Engineer: Which surface does this 83-residue minibinder cover on its target, small ribosomal subunit protein uS5 from the Patescibacteria group?

The target sequence is: MVDLARVTRVMAGGKRMKFRACIVIGDRKGSVGFGIAKGLDVSAAITKATNRAKKKMIKIKQKNETIPFEIRVKFKAAKVMLKPAPRGTGVKAGGAVRIILELSGIQNVVAKILGASNKINNVQATMLALERLTNFHK

The starting binder is: PSELMRLALEALIKGLKKMQEEGATVEVLKDPDFGSILNGKLVFAVKAEKDGLSYYIVILEEVPGFTEEDAEEFIEELYEEIN

Predicted starting complex, target first:
């Protein structure tokens, strides 16, 4: 990582490489977090994004091995729907949304990307949906 | 491949190998959703596990003039060196 930081500084005078790290952390037992950060090098970006993800970890309680209710969320142009699914379904989701749901440890869920395809915005929409599920106590 | 691109790759490989030496399980992914050029940006993913936590790390770089073929070569070499 130190050598990458030195390469980045050398480039600053003409062509500058920017590093943005998007980090999902999960225990596969209901806890998941997301962080995003920029850094002068890969190590700095990863460290900052990791700390942000840890500070924002949420814990999802499942009902009947799935999420408690259907939810749709918008974040910028991204729109994501999460739907409860019966036992045996597994995680049915595309792309970046699947990563969040798998690391969270949700056993059965269907997700659909209804809006724009921006991967970072879809991840943030998914996290927002999960946060709203945790704020509902049933 | 450019000299700066090659230096960045070497530093990234060195850093990921150090994580493996420190006890992390590290895997570079050829994820169709994250292992390609997206709007002129290099996107790739690394999965790591340590101390009961799973990490999914996506790194986005803005490299002007970086082609899809350059991205494929970068990711393929990273994959081979780490996995």
């Amino acid at each position: 990582m130190v050598d990458l930081a030195r390469v980045t500084r050398v480039m600053a005078g003409g062509k500058r490489m920017k590093f943005r790290a998007c980090i999902v952390i999960g225990d596969r037992k209901g806890s998941v977090g997301f962080g995003i950060a920029k850094g002068l090098d890969v190590s700095a970006a990863i460290t900052k994004a990791t700390n942000r993800a840890k500070k924002k970890m949420i814990k999802i309680k499942q009902k009947n091995e799935t999420i408690p209710f259907e939810i749709r969320v918008k974040f910028k142009a991204a729109k994501v729907m999460l739907k409860p699914a019966p036992r045996g379904t597994g995680v049915k989701a595309g792309g970046a949304v699947r990563i969040i749901l798998e690391l969270s440890g949700i056993q059965n869920v269907v997700a659909k990307i209804l809006g724009a395809s921006n991967k970072i915005n879809n991840v943030q929409a998914t996290m927002l949906a999960l946060e709203r599920l945790t704020n509902f106590h049933k | 491949p450019s000299e700066l691109m090659r230096l960045a790759l070497e530093a990234l490989i060195k850093g990921l190998k150090k994580m493996q030496e420190e006890g992390a399980t590290v895997e570079v992914l050829k994820d169709p959703d994250f292992g390609s050029i997206l709007n002129g940006k290099l996107v790739f993913a690394v999965k790591a596990e340590k101390d009961g936590l799973s990490y999914y790390i996506v790194i986005l770089e803005e490299v002007p003039g970086f082609t899809e073929e350059d991205a494929e070569e970068f990711i393929e070499e990273l994959y081979e060196e780490i996995n």

Analyst: It covers the exposed edge of a β-sheet and the largely hydrophobic faces of the helices beside it. The binder's fourth strand pairs with that edge through backbone hydrogen bonds to target R20, C22, V24 and G26. All structures and outcomes here are model predictions, plausible but not confirmed by measurement.

Engineer: With the starting binder as the running best, what does the edit V58Y do to complex formation?

Analyst: It is predicted to leave it essentially unaffected. Binder V58, on the fourth strand, makes a backbone hydrogen bond with target C22. Tyrosine keeps that bond and adds packing against target C22 and I99, so there seems to be room for a ring but little reward for it. Valine stays.

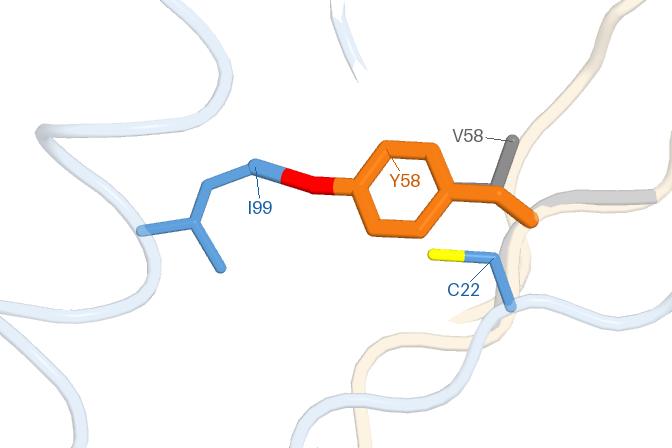
V58Y beside target C22 and I99, with the old side chain gray, the new one orange and target residues blue. Each close-up shows one of several predicted models, with close polar atoms joined by dashes; the description keeps to bonds found in a majority of the models.

Engineer: If the D31L variant were built, would it beat the running best?

Analyst: Probably not; it is expected to fall short. Neither aspartate nor leucine makes a lasting target contact from this binder loop, so the contacts don't explain the loss. Aspartate may help shape the loop, and it is kept.

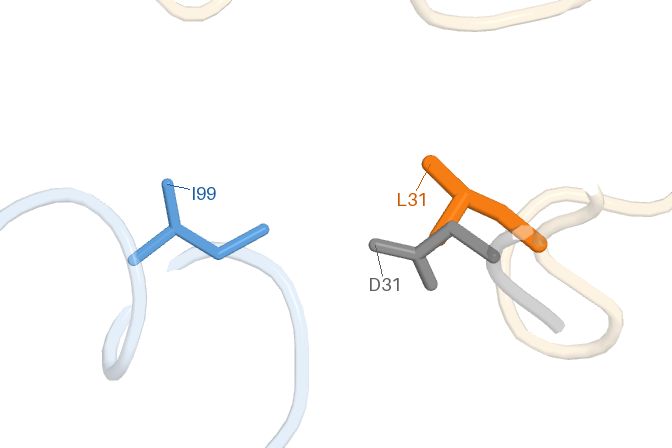
D31L, shown with target I99.

Engineer: Pick the word for the binding of E49Y+I57R: stronger or weaker?

Analyst: Much weaker, by prediction. Binder E49, on the third strand, only grazes target R28, while I57, on the fourth, rests against target I23 and I46. The variant cannot be placed reliably, so its contacts are unknown. Forcing a charge between two isoleucines is a plausible cause, but this trial doesn't separate the edits. Both are dropped.

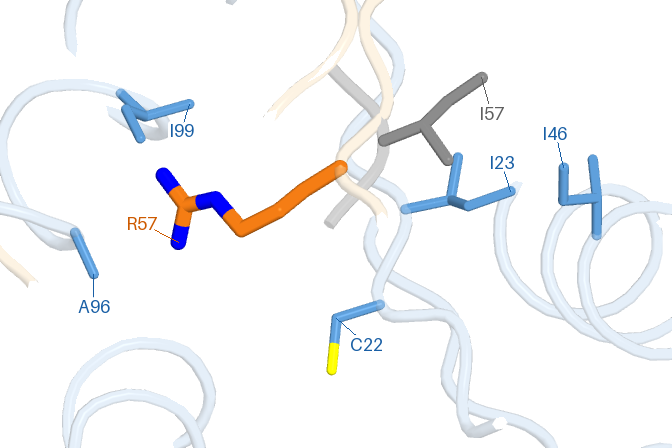
I57R laid onto the earlier design's pose, with target C22, I23, I46, A96 and I99.

Engineer: True or false: A8F+L60W and the running best bind about equally.

Analyst: True, as modelled. In the binder's first helix, A8 brushes target M17, whereas phenylalanine lies against target F19. On the fourth strand, tryptophan keeps leucine's backbone bond and packing with target R20 and also reaches A21, C22 and I120. The binder shifts, however, and its V63 leaves target M17. The added bulk brings no net gain, and neither edit is kept.

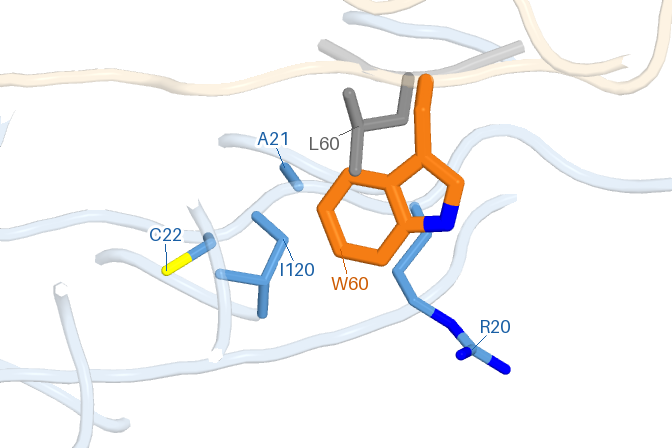
L60W with target R20, A21, C22 and I120.

Engineer: Is K47L tolerated without loss of affinity?

Analyst: Yes, with predicted affinity about unchanged. Binder K47, on the third strand, puts a positive charge near target R28. Leucine removes that likely repulsion but finds no stable contact itself. Elsewhere, binder S54 gains packing with target L103 and binder V63 loses target M17. These changes may offset one another, and lysine stays.

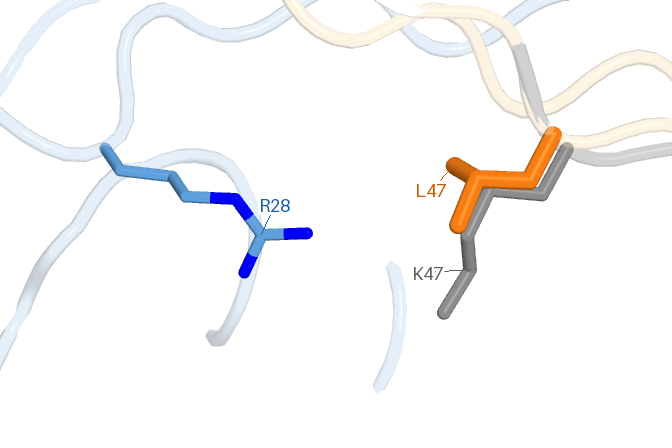
K47L with target R28.

Engineer: Predict the effect of S54P on complex formation.

Analyst: It is predicted to be disfavoured. Binder S54, on the fourth strand, pairs with the backbone of target G26 and hydrogen-bonds to R28. The variant has no dependable bound structure, but proline lacks an amide hydrogen and restricts the backbone, so it probably disrupts strand pairing. Serine stays.

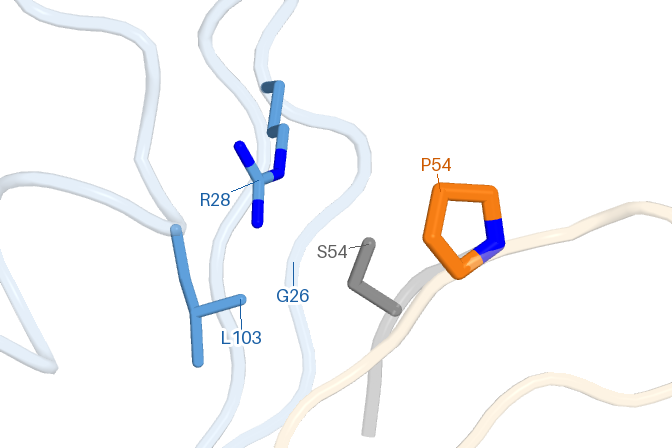
S54P with target G26, R28 and L103.

Engineer: Would S54N, at the same position, outdo the running best?

Analyst: Probably not; they are expected to be even. Asparagine retains the pairing with target G26, adds another hydrogen bond to that backbone, and lies against target R28 and L103, while serine's bond to R28 goes. This suggests the side chain can vary if the pairing survives. The running best is unchanged.

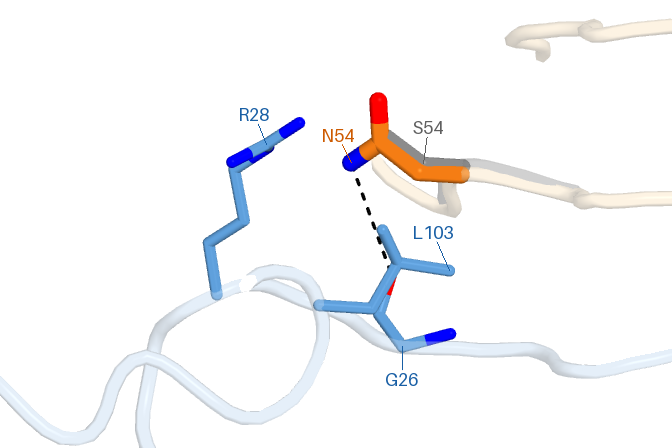
S54N with target G26, R28 and L103.

Engineer: Stronger or weaker binding for A11M+E61P?

Analyst: Far stronger in the prediction, making this the new running best. Binder A11, in the first helix, has no steady partner, whereas methionine reaches target M17, F19 and D41. At the end of the fourth strand, E61 touches target M17 and F19, and proline keeps only F19.

The binder also shifts: its L7 meets target M17, its S54 meets target L103, and its E62 adds a backbone bond with target K18, extending the strand pairing. Methionine may fill a hydrophobic gap while proline steadies the strand's end, but neither can be credited alone.

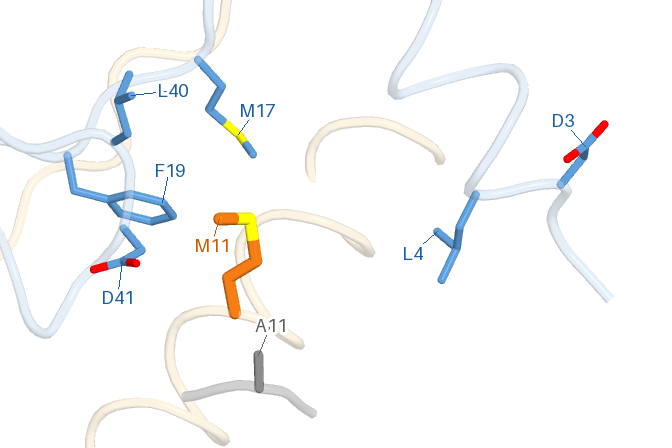
A11M with nearby target residues, including M17, F19, L40 and D41.

Engineer: Claim: V63G binds about as well as this new running best. True or false?

Analyst: False; it is predicted to bind worse. Binder V63, in the loop after the fourth strand, leans on target M17. Glycine gives up that contact, and binder L7 loses its hold on the same methionine. Less hydrophobic cover and a looser loop could both contribute, so valine stays.

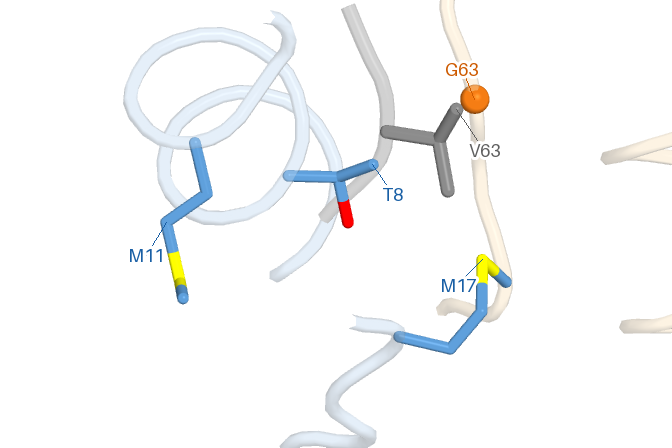
V63G with target T8, M11 and M17.

Engineer: Can the binder take Y56G without losing affinity?

Analyst: No, predicted affinity falls sharply. Binder Y56, midway along the fourth strand, bonds to the backbone of target V24 and packs against I99. Glycine keeps only the backbone bond, and binder L53 loses target I25.

New contacts don't compensate: binder F34 meets target G95, and binder K47 and E49 form salt bridges with target E102 and R28, respectively. Glycine probably leaves a cavity and makes the strand more flexible. Tyrosine is retained.

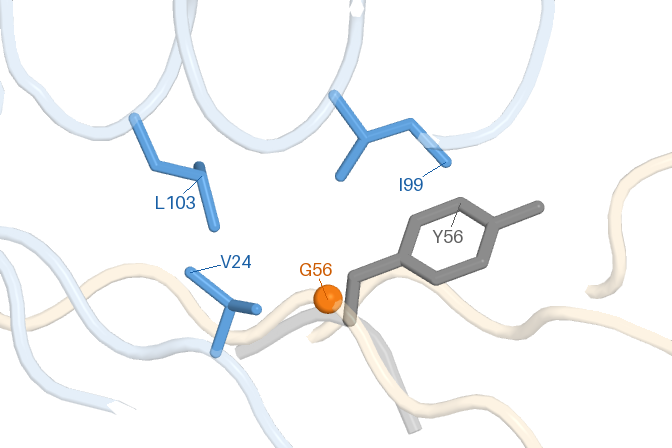
Y56G with target V24, I99 and L103.

Engineer: How should I57V affect complex formation?

Analyst: It is predicted to be strongly disfavoured. Valine touches target I23 and I46 just as isoleucine does, and binder E49 even gains a salt bridge with target R28, so the contacts don't account for the drop. Valine is one carbon smaller and may fill this hydrophobic site less snugly. Isoleucine stays.

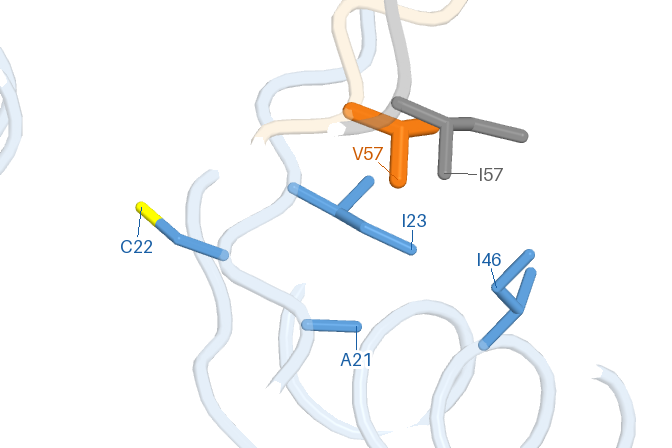
I57V with target A21, C22, I23 and I46.

Engineer: Suppose Y55I were made. Would it bind better than the running best?

Analyst: Probably not; it is expected to fall far short. Binder Y55, also on the fourth strand, lies against target I25, and the variant's placement is too uncertain to describe. Isoleucine is hydrophobic and suits strands, so the site may depend on tyrosine's reach or flat ring. The edit is dropped.

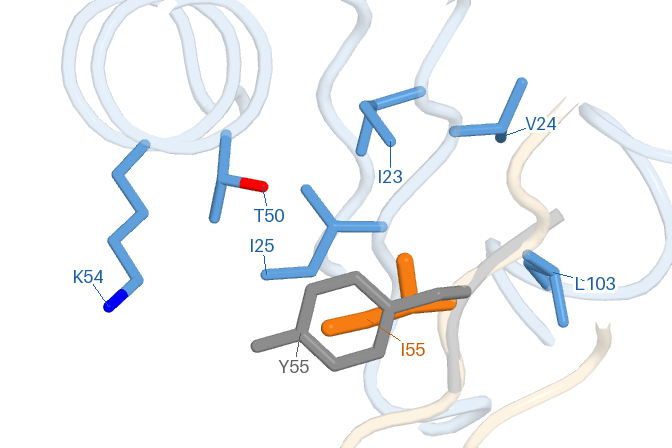
Y55I with nearby target residues, including I23, I25, T50 and K54.

Engineer: Which word fits the binding of L12T, stronger or weaker?

Analyst: Stronger, as computed, and it becomes the running best. Leucine and threonine both contact target V42 from the binder's first helix, so the contacts offer no clear reason. Threonine may simply sit more comfortably against that valine.

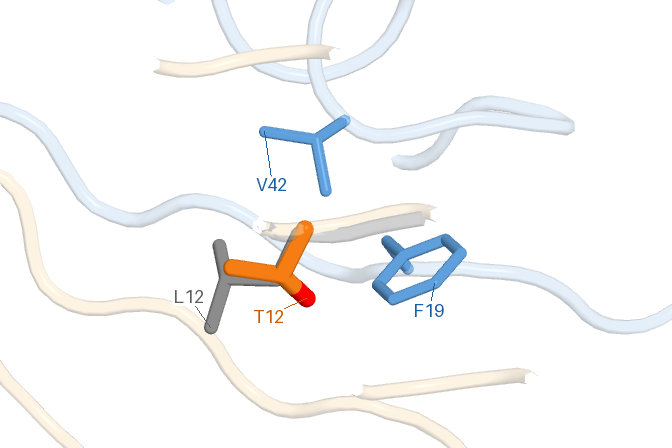
L12T with target F19 and V42.

Engineer: E10L+L60V binds about as well as the running best: true or false?

Analyst: True, according to the prediction. Binder position 10, in the first helix, has no persistent target contact with either side chain. Valine at 60 loses leucine's packing against target R20 but keeps the backbone bond, which suggests that this packing matters little. Neither edit goes forward.

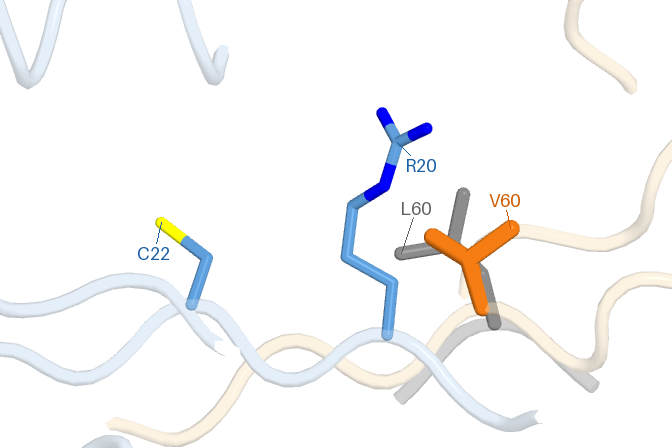
L60V with target R20 and C22.

Engineer: Is L38E tolerated with no cost in affinity?

Analyst: Yes, and predicted affinity even improves, so it joins the running best. Binder L38, on the second strand, has no regular partner, whereas glutamate hydrogen-bonds to target N118 and rests against it. A hydrogen-bond acceptor plausibly suits this polar target loop better than leucine does.

Other contacts rearrange too. Binder L7 meets target M11, binder V43 meets target K119, and binder E49 forms a salt bridge with target R28, while binder F34 and L60 lose their packing against target K119 and R20, respectively.

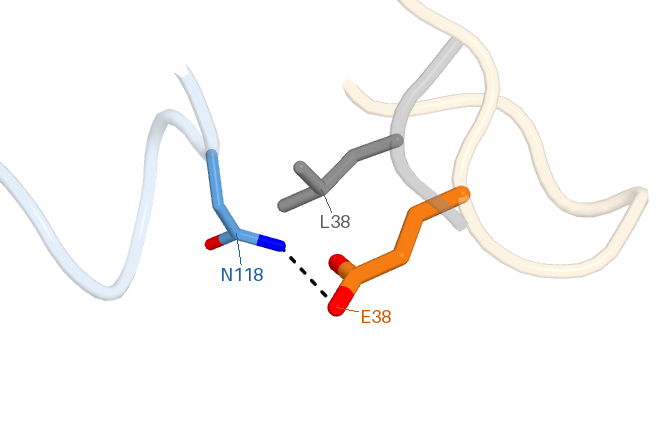
L38E with target N118, the old binder laid onto the new pose.

Engineer: What is the forecast for complex formation with T12M+L60E?

Analyst: Essentially no change is predicted. Methionine keeps threonine's contact with target V42 and adds F19. Glutamate keeps the backbone bond with target R20 and adds packing and a salt bridge there. However, binder E62 loses its own bridge to that arginine, so one glutamate may merely replace another.

Binder M19 also loses target I46, while binder D33 gains contacts with target I99 and K119, and binder F34 a backbone hydrogen bond to that lysine. Neither edit is kept.

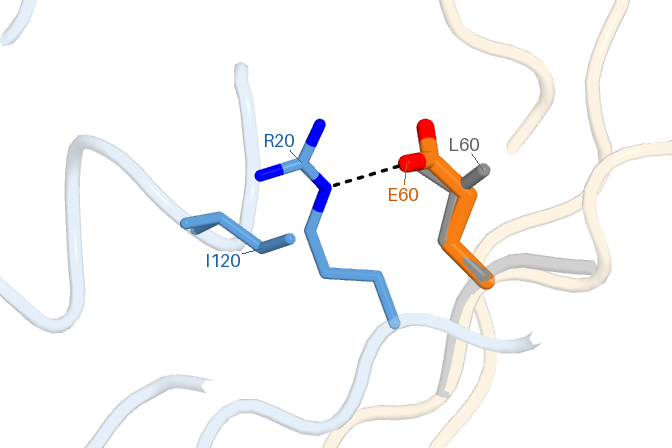
L60E with target R20 and I120.

Engineer: If built, would G35V beat the running best?

Analyst: Most likely, yes; it is predicted to bind better and is carried forward. Glycine in this binder loop has no lasting contact, and valine only skims target K119. Nearby, binder F34 gains packing with target G95 and I99, and binder S36 with target K119, although binder L7 loses target M11 and binder V58 loses target K119. Valine may act indirectly, stiffening the loop so that its neighbours settle onto the target.

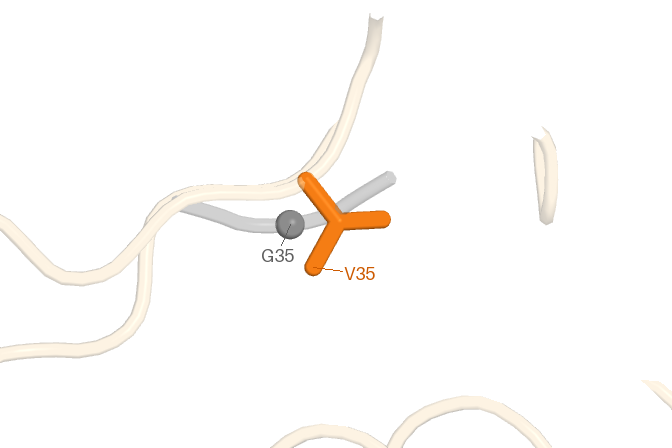
G35V, with no target residue close enough to be drawn.

Engineer: For Y56M, is binding stronger or weaker?

Analyst: Neither; it is modelled as about equal. Methionine preserves tyrosine's backbone bond with target V24 and its packing against A96 and I99, and adds target I100, while binder S36 slips off target K119. Taken with the glycine trial, this suggests the site needs hydrophobic bulk, which need not be aromatic. Tyrosine stays.

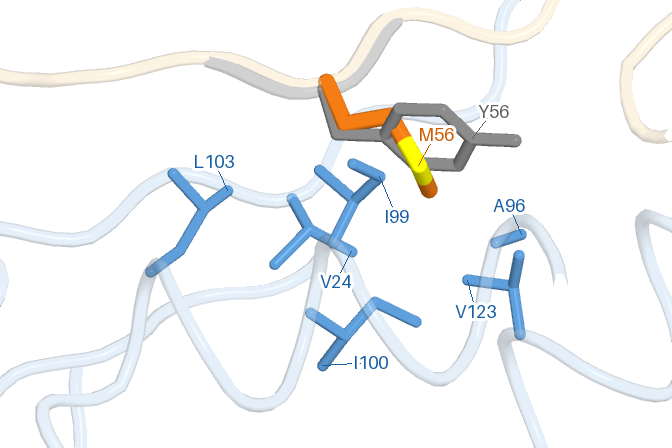
Y56M with nearby target residues, including V24, A96, I99 and I100.

Engineer: Claim: E38T+S54E and the running best bind about equally. True or false?

Analyst: True; their predicted binding is similar. Binder E38 hydrogen-bonds to target N118 and the backbone of K119, whereas threonine scarcely reaches N118. Glutamate at 54 keeps serine's contacts with target G26 and L103 and forms a salt bridge with R28, but binder E49 loses its bridge to that arginine. A gain at one site could mask a loss at the other. Neither edit is adopted.

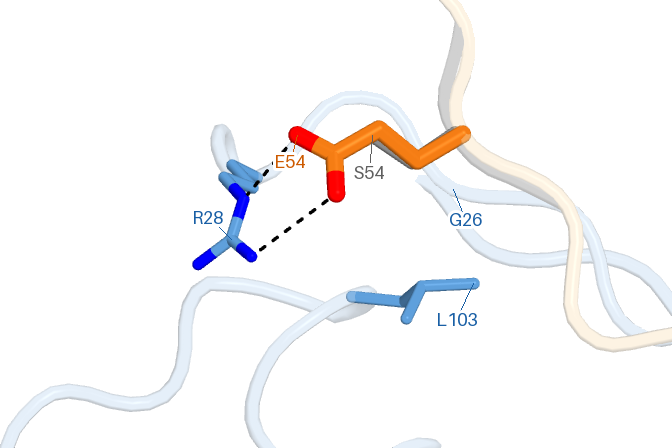
S54E with target G26, R28 and L103.

Engineer: Which design ranks best overall?

Analyst: The one carrying A11M+L12T+G35V+L38E+E61P. It is predicted to bind far better than the start, with a confidently modelled interface.

Its sequence is: PSELMRLALEMTIKGLKKMQEEGATVEVLKDPDFVSIENGKLVFAVKAEKDGLSYYIVILPEVPGFTEEDAEEFIEELYEEIN

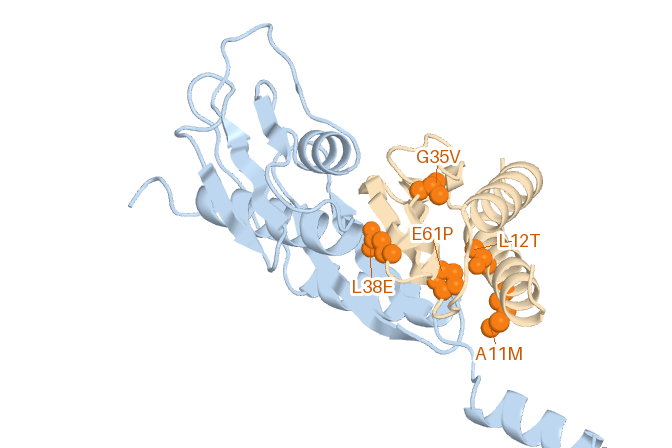
The final complex, with the target pale blue, the binder pale orange and side chains that differ from the start as orange spheres.

Engineer: What does this target want from a binder?

Analyst: The predictions favour a strand paired along the target's sheet edge from K18 to G26, with substantial hydrophobic side chains at its centre. That means tyrosine at binder 55 against target I25, tyrosine or methionine at 56 against target A96 and I99, and isoleucine at 57 against target I23 and I46.

Around that core, they favour covering target M17 and F19 with binder M11 and P61, taken together, along with V63. They also prefer threonine to leucine at binder 12, valine to glycine at 35, and glutamate to leucine at 38, beside target N118. Binder positions 54, 58 and 60 accept some variety, with no evident reward for extra bulk or for competing over an arginine that already has a partner.

They argue against proline at binder 54, glycine at 56 or 63, isoleucine at 55, leucine at 31, and valine or, less certainly, arginine at 57.